# Side-chain preferences at a nanobody interface with a response regulator

## The sequences and the site

The target was a two-component system response regulator from Actinomycetes, possibly a single domain of it: MIRVLLADDEAMIRAGVAAILSADDDIEVVSEAGDGREAVEQARRTRPDVALVDIRMPRLGGLAAVEEIRGLLPGTGVIMLTTLRRGRLHRARPRR

The starting binder was a nanobody (VHH): EVQLVESGGGLVQAGGSLRLSCVASGITLSDTLNAWYRQPPGNERDWVATIFGDLTAYADSVKGRFTVSRDNAKNTLYLQMNSLEPEDTATYYCWDFADRIWGQGTLVTVSS

The two are predicted to dock like this:
């Protein structure tokens, strides 16, 4: 089970992504975030295997959130939403 | 330049069917996340359906009535809408997650 944090500032976009990820039996969306600050907070709380992040988020922008998550959780894979393809989440899974 | 062009909308009576098309240019749809959204008059844009490779997912309000599909040879995303209801009245948009672009939209009006 790959535990995913989904971070995107547009709720309707995030809903579509969360729904399709949940259709994959190997994936669980364990938390969601609407801005970069919330993404860091949820990453700390849920310690996901993968953080799937939209770089354009407000409030601690997407790049800054990525940098903080990498510092706090070096075992968490970080993927930009724009680069997501089938199988990418499985390859990004932490090896620890 | 990446473009998405929706078509197939129109006026239909409740219980009827429509098939929407979204033709993509400048990108290949086959392995990307693509979705249909709709904006009812006077309301916010809502998610309808997403396709990702061979996976599909639907909003509860359309599940069982709408089917999203893709024709890779034509680089076209489809939405088959059956058993249409007046609350399905909206402008329908296709969306590409990789390039984060919208199409221009196609209007669907369902009359009682």
């Amino acid at each position: 089970m790959i535990r995913v944090l989904l971070a995107d500032d547009e709720a309707m976009i995030r809903a579509g992504v969360a729904a399709i990820l949940s259709a994959d039996d190997d994936i669980e969306v364990v938390s969601e975030a609407g801005d970069g600050r919330e993404a860091v907070e949820q990453a700390r709380r849920t310690r996901p295997d993968v953080a799937l992040v939209d770089i354009r988020m407000p409030r601690l922008g997407g790049l800054a959130a990525v940098e903080e998550i990498r510092g706090l959780l070096p075992g968490t894979g970080v993927i930009m939403l724009t680069t997501l393809r089938r199988g990418r989440l499985h390859r990004a899974r932490p090896r620890r | 330049e990446v473009q998405l062009v929706e078509s197939g909308g129109g006026l239909v009576q409740a219980g009827g069917s429509l098939r929407l098309s979204c033709v993509a240019s400048g990108i290949t749809l086959s392995d990307t996340l693509n979705a249909w959204y709709r904006q009812p008059p006077g309301n916010e844009r809502d998610w309808v359906a997403t396709i990702f490779g061979d996976l599909t997912a639907y909003a509860d309000s359309v599940k069982g009535r709408f089917t999203v599909s893709r024709d890779n040879a034509k680089n076209t995303l489809y939405l088959q809408m059956n058993s249409l209801e007046p609350e399905d009245t909206a402008t329908y948009y296709c969306w590409d997650f990789a390039d984060r672009i919208w199409g221009q939209g196609t209007l669907v009006t369902v009359s009682s």

All structures and binding outcomes described here were computed predictions, and none was measured experimentally. Residues are numbered sequentially along each chain, without an antibody numbering scheme.

The site centred on a largely hydrophobic helical stretch of the target, comprising Met12, Ile13, Gly16, Val17, Ala19 and Ile20. It was flanked by a loop bearing Leu84, Arg85 and Arg86 and by an acidic cluster that included Asp8, Glu10 and Asp54. The nanobody's framework residues Tyr37, Arg45, Trp47 and Trp102 lay against the helix. Its CDR2 spanned target Ile20 and the loop, while its CDR3 reached target Ile13 and the acidic cluster.

## The helical face and its margins

Trial 1 combined F52W in CDR2 with W95F in CDR3, and the pair was predicted to improve binding. Binder Phe52 had rested against target Ile20, Leu84, Arg85 and Arg86, and the larger Trp52 also reached Leu21, Ile27 and Leu89. Binder Phe95 met target Ile13 as the tryptophan had, although framework Tyr37 lost its contact there. Either broader hydrophobic coverage at 52 or a better fit at 95 could have been responsible. Both swaps were carried forward.

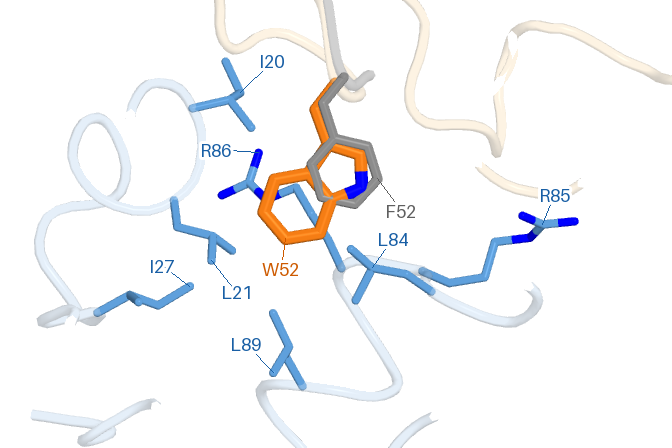
F52W beside target Ile20, Leu21, Ile27, Leu84, Arg85, Arg86 and Leu89, with the old side chain gray, the new one orange and the target residues blue. The close-ups each come from a single predicted structure, whose polar contacts are dashed; the text goes by what most predictions agree on, which may be fewer bonds.

Trial 2 paired T32I in CDR1 with A57V in CDR2, giving a poorer predicted binder than the best design so far. Binder residue 32 remained peripheral, grazing target Leu84 instead of Arg85, and Val57 met target Ala19 and Ile20 just as alanine had. A branched side chain may have fitted less easily against the helix, but the contacts did not explain the decline.

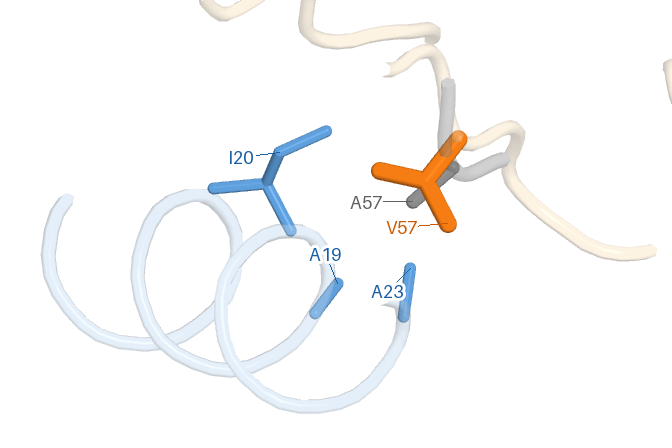
A57V with target Ala19, Ile20 and Ala23.

In trial 3, the CDR3 swap R100W was predicted to be neutral. Binder Arg100 had formed salt bridges with target Asp8, Glu10 and Asp54, whereas tryptophan lay against target Ile13, Asp54, Arg56, Leu81 and Thr82. Elsewhere, binder Tyr37 and Trp47 gained contact with target Ile13 and Ala15, respectively, while binder Leu33 and Trp52 lost Ile20 and Leu89. Packing by the broad indole ring appeared to offset the lost charge pairing. The swap was not retained.

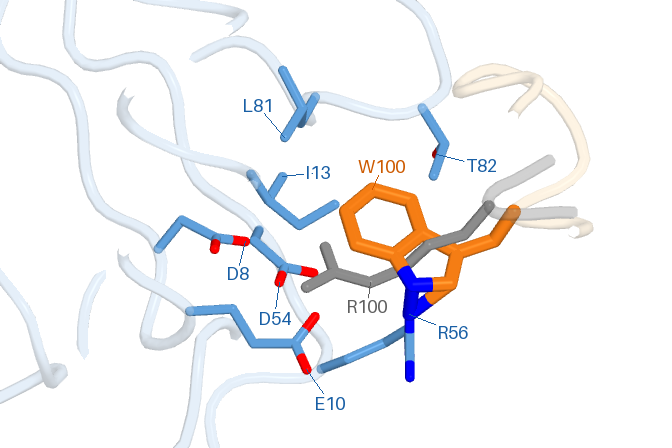
R100W among target Asp8, Glu10, Ile13, Asp54, Arg56, Leu81 and Thr82.

## CDR2 between the helix and the basic loop

Trial 4 introduced L55I in CDR2, which was predicted to impair binding. Both isomers touched target Ile20, Ala23, Asp24 and Arg86, so the contacts alone offered no explanation. Because size and hydrophobicity were conserved, the likely difference was shape, with isoleucine branching closer to the backbone.

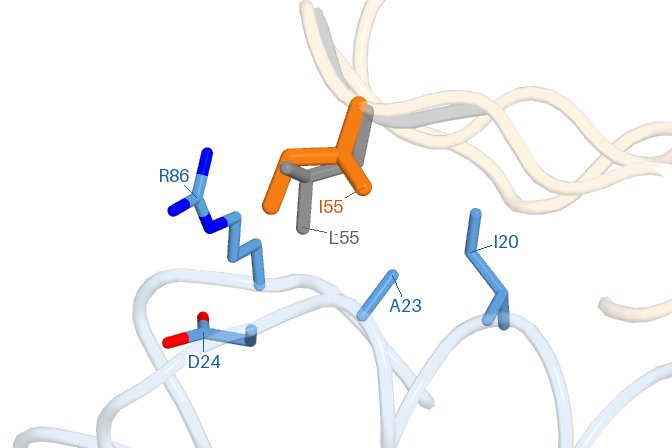
L55I with target Ile20, Ala23, Asp24 and Arg86.

The swaps of trial 5, L55Y and R100Y, were together predicted to be deleterious. Binder Tyr55 kept the leucine's helix contacts but lost target Arg86. Binder Tyr100 gave up the salt bridges to the acidic cluster and lay only against target Arg56, without the wider packing that tryptophan had supplied. Either loss could have contributed.

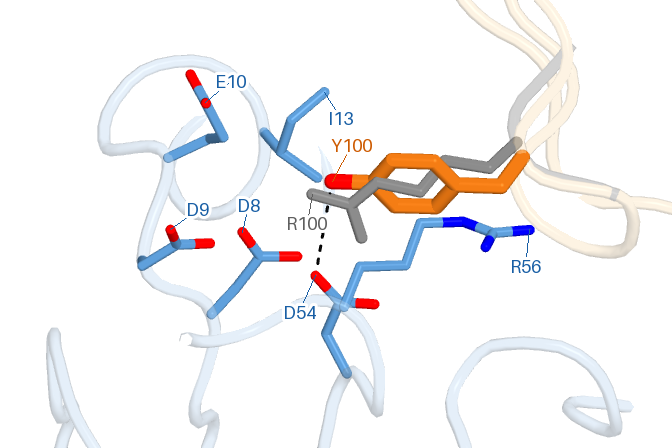
R100Y among target Asp8, Asp9, Glu10, Ile13, Asp54 and Arg56.

In trial 6, T56Y in CDR2 was predicted to be tolerated, with no gain. Threonine and tyrosine alike made only glancing contact with target Ile20 and Ala23, suggesting that the added ring found little surface to cover. Binder Thr56 was kept.

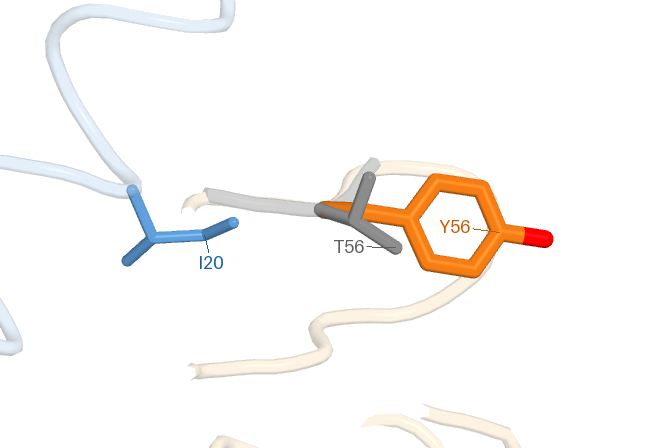
T56Y near target Ile20.

Trial 7 made the CDR2 swap W52M, which was predicted to be beneficial. Methionine relinquished target Leu21, Ile27 and Leu89 while retaining Ile20, Leu84, Arg85 and Arg86. The extra reach of tryptophan was therefore dispensable, and a flexible, unbranched hydrophobic chain may have settled more readily between helix and loop. The best design so far now carried Met52 and Phe95.

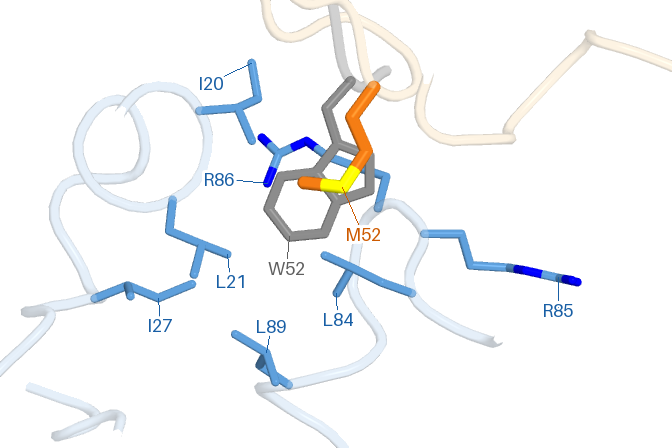
W52M beside target Ile20, Leu21, Ile27, Leu84, Arg85, Arg86 and Leu89.

Trial 8 joined L33P in CDR1 to L55Y and was predicted to be severely damaging. Binder Leu33 had rested on target Ile20, whereas proline merely brushed Leu84. Binder Tyr55 kept target Ile20 and hydrogen-bonded to Arg86, but lost Asp24. The salt bridge from binder Asp54 to target Arg86 also disappeared, as did the contact of binder Met52 with Arg85, although binder Phe97 gained target Gly16. Proline may have distorted CDR1, and tyrosine may have disturbed the charge pair, but their effects could not be separated.

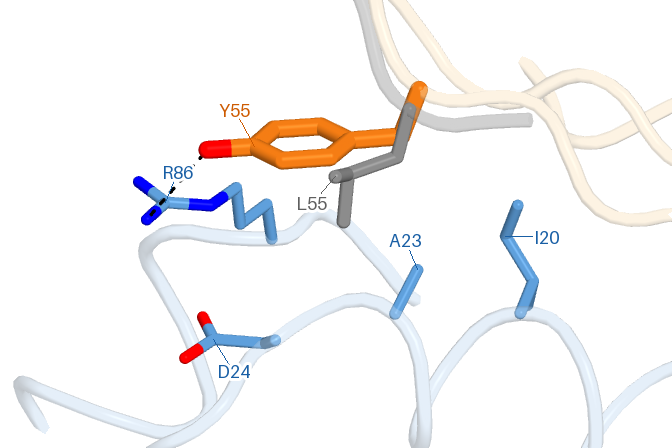
L55Y with target Ile20, Ala23, Asp24 and Arg86.

In trial 9, L55P yielded a poorer predicted binder. Leucine had been seated against target Ile20, Asp24 and Arg86, while proline scarcely reached Ile20 and Arg86. Its compact ring probably left this surface uncovered and may also have constrained the CDR2 backbone.

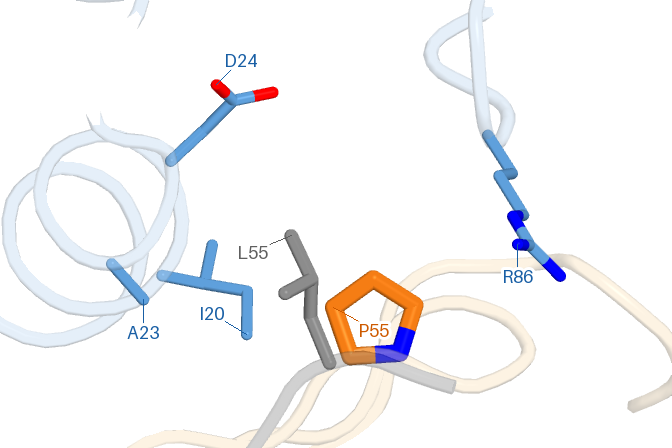
L55P with target Ile20, Ala23, Asp24 and Arg86.

Trial 10 combined M52L with the CDR3 reversion F95W and was predicted to impair binding. Binder Leu52 touched the same helix and loop residues as methionine, Trp95 remained on target Ile13, and framework Tyr37 regained Ile13. These contacts did not account for the result. It was compatible with a preference for flexibility at 52, for the smaller ring at 95, or both.

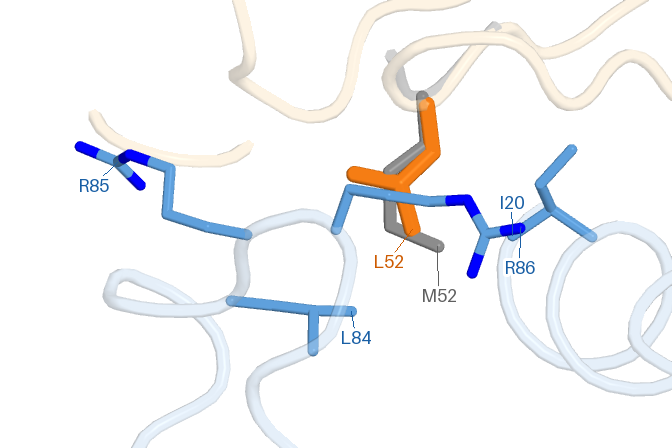
M52L beside target Ile20, Leu84, Arg85 and Arg86.

In trial 11, the CDR2 swaps T50D and L55H were predicted to be deleterious. Binder Thr50 had touched target Ile20 and hydrogen-bonded to the backbone of Gly16, and aspartate stayed against both without that bond. Binder His55 kept target Ile20 and gained a hydrogen bond to Arg86, but lost Asp24. Burying a carboxylate against a hydrophobic helix was a plausible cost, although it was not tested alone.

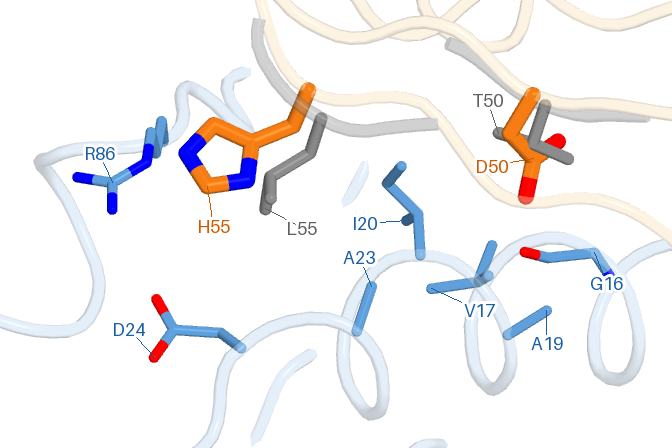
T50D and L55H with target Gly16, Val17, Ala19, Ile20, Ala23, Asp24 and Arg86.

Trial 12, comprising D54G and L55I in CDR2, produced a poorer predicted binder. Glycine removed the salt bridge from binder Asp54 to target Arg86, and Ile55 held target Ile20 and Arg86 but not Asp24. Since L55I had been unfavorable alone, the decline did not establish the value of the salt bridge.

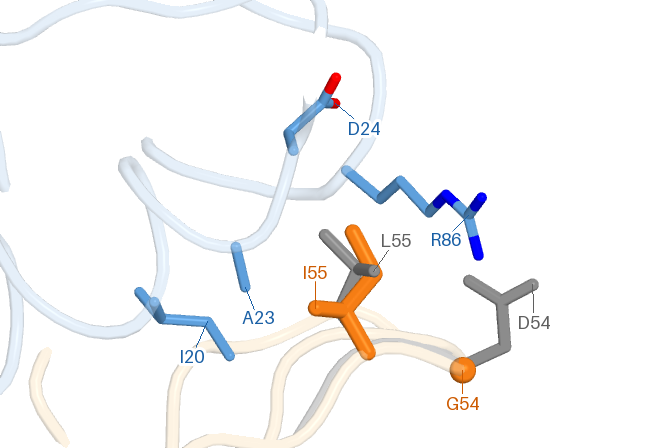
D54G and L55I with target Ile20, Ala23, Asp24 and Arg86.

In trial 13, L55W was predicted to be damaging. Tryptophan preserved the leucine's contacts and added target Ala23, but binder Asp54 no longer paired with target Arg86. The bulky ring may thus have gained surface at the expense of a neighboring interaction. Binder Leu55 stayed in place.

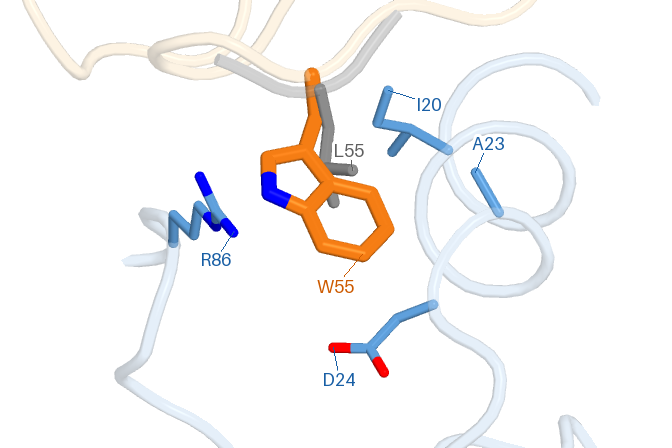
L55W with target Ile20, Ala23, Asp24 and Arg86.

Trial 14 introduced T50K, which was predicted to impair binding greatly. The variant could not be placed on the target with confidence, so no new contacts could be assigned. Threonine had sat close against target Gly16 and Ile20, where a long, charged lysine would presumably have been hard to accommodate or solvate.

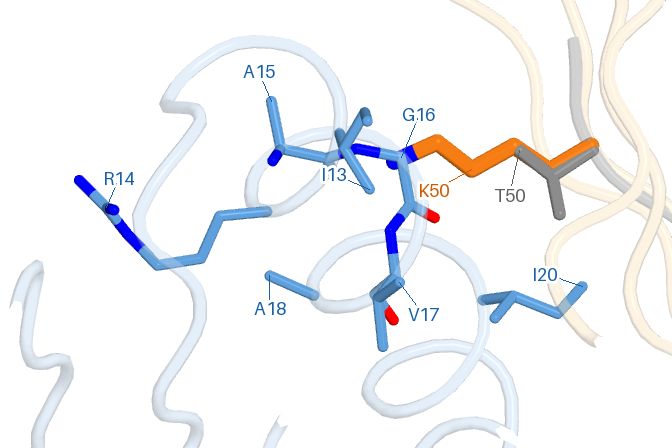
T50K laid onto the earlier design's pose, with target Ile13 through Ala18 and Ile20.

## CDR3, the leucine patch and the acidic cluster

In trial 15, the CDR3 swap F97L was predicted to be advantageous. Phenylalanine had contacted target Ile13 and Val17, whereas leucine engaged Leu81 and Leu84. The aliphatic side chain may have matched this adjacent hydrophobic patch better than the ring had matched its own site. The gain came despite loss of the hydrogen bond from binder Thr50 to target Gly16, and Leu97 was carried forward.

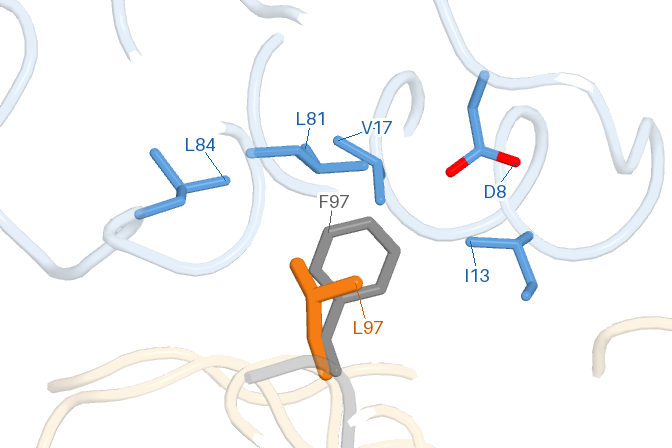
F97L among target Asp8, Ile13, Val17, Leu81 and Leu84.

Trial 16 paired D54G with L97A and gave a far poorer predicted binder. Alanine only skimmed target Leu81 and Thr82, forfeiting the leucine's packing. Binder Gly54 could not form the salt bridge to target Arg86, although the backbone of binder Gly53 gained a hydrogen bond to that residue. Weakening two separate regions at once probably explained the size of the decline, but the share of each was unknown.

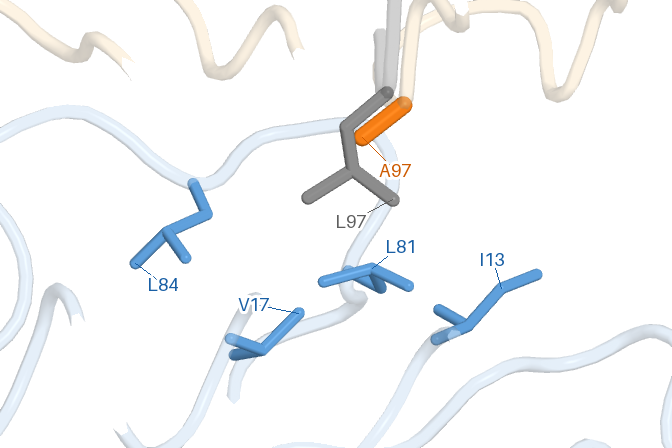
L97A among target Ile13, Val17, Leu81 and Leu84.

Trial 17 made R100W again, now alongside Met52 and Leu97, and it was predicted to be neutral. Salt bridges to target Asp8, Asp9 and Asp54 gave way to packing against Ile13, Asp54, Arg56, Leu81 and Thr82, and binder Tyr37 regained target Ile13. The two kinds of interaction again appeared to balance, and Arg100 was kept.

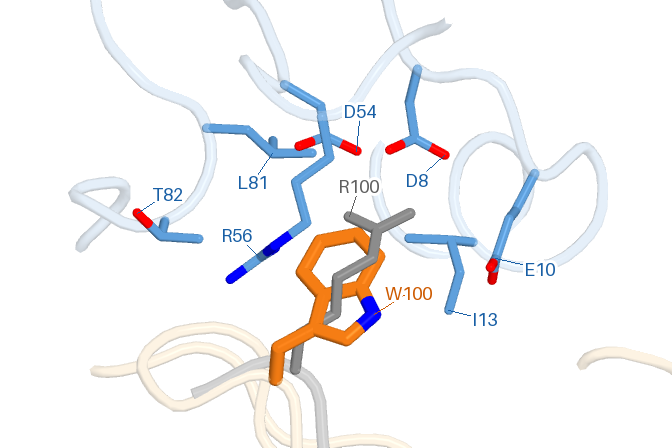
R100W among target Asp8, Glu10, Ile13, Asp54, Arg56, Leu81 and Thr82.

## The interface as a whole

The best design overall arose in trial 15 and differed from the start by F52M, W95F and F97L. It was a far better predicted binder than the starting nanobody, and its interface was modelled with confidence.

Its sequence was: EVQLVESGGGLVQAGGSLRLSCVASGITLSDTLNAWYRQPPGNERDWVATIMGDLTAYADSVKGRFTVSRDNAKNTLYLQMNSLEPEDTATYYCFDLADRIWGQGTLVTVSS

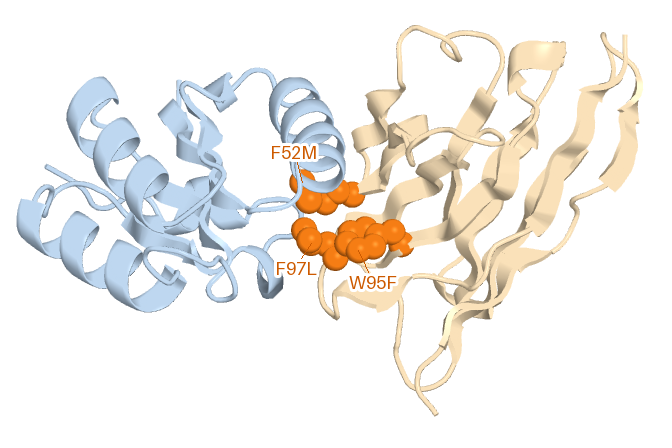
The final complex, with the target pale blue, the binder pale orange and the side chains that differ from the start as orange spheres.

The predictions favored well-fitted hydrophobic side chains over sheer bulk. Methionine was preferred to tryptophan at binder position 52, between target Ile20 and the basic loop. Leucine was favored at 55, against target Ile20, Asp24 and Arg86, and at 97, against target Leu81 and Leu84. Binder Phe95 covered target Ile13, although its contribution was never isolated. Binder Leu33, Thr50 and Ala57 surrounded target Ile20, and the unvaried framework residues covered the helix from Met12 to Ala19.

At the margins, the favored design paired binder Asp54 with target Arg86 and binder Arg100 with the acidic cluster, where tryptophan served about equally well. The predictions argued against lysine at binder position 50 and against isoleucine, proline or tryptophan at 55. On the weaker evidence of paired swaps, they also disfavored proline at 33, aspartate at 50, glycine at 54, tyrosine or histidine at 55, valine at 57 and alanine at 97.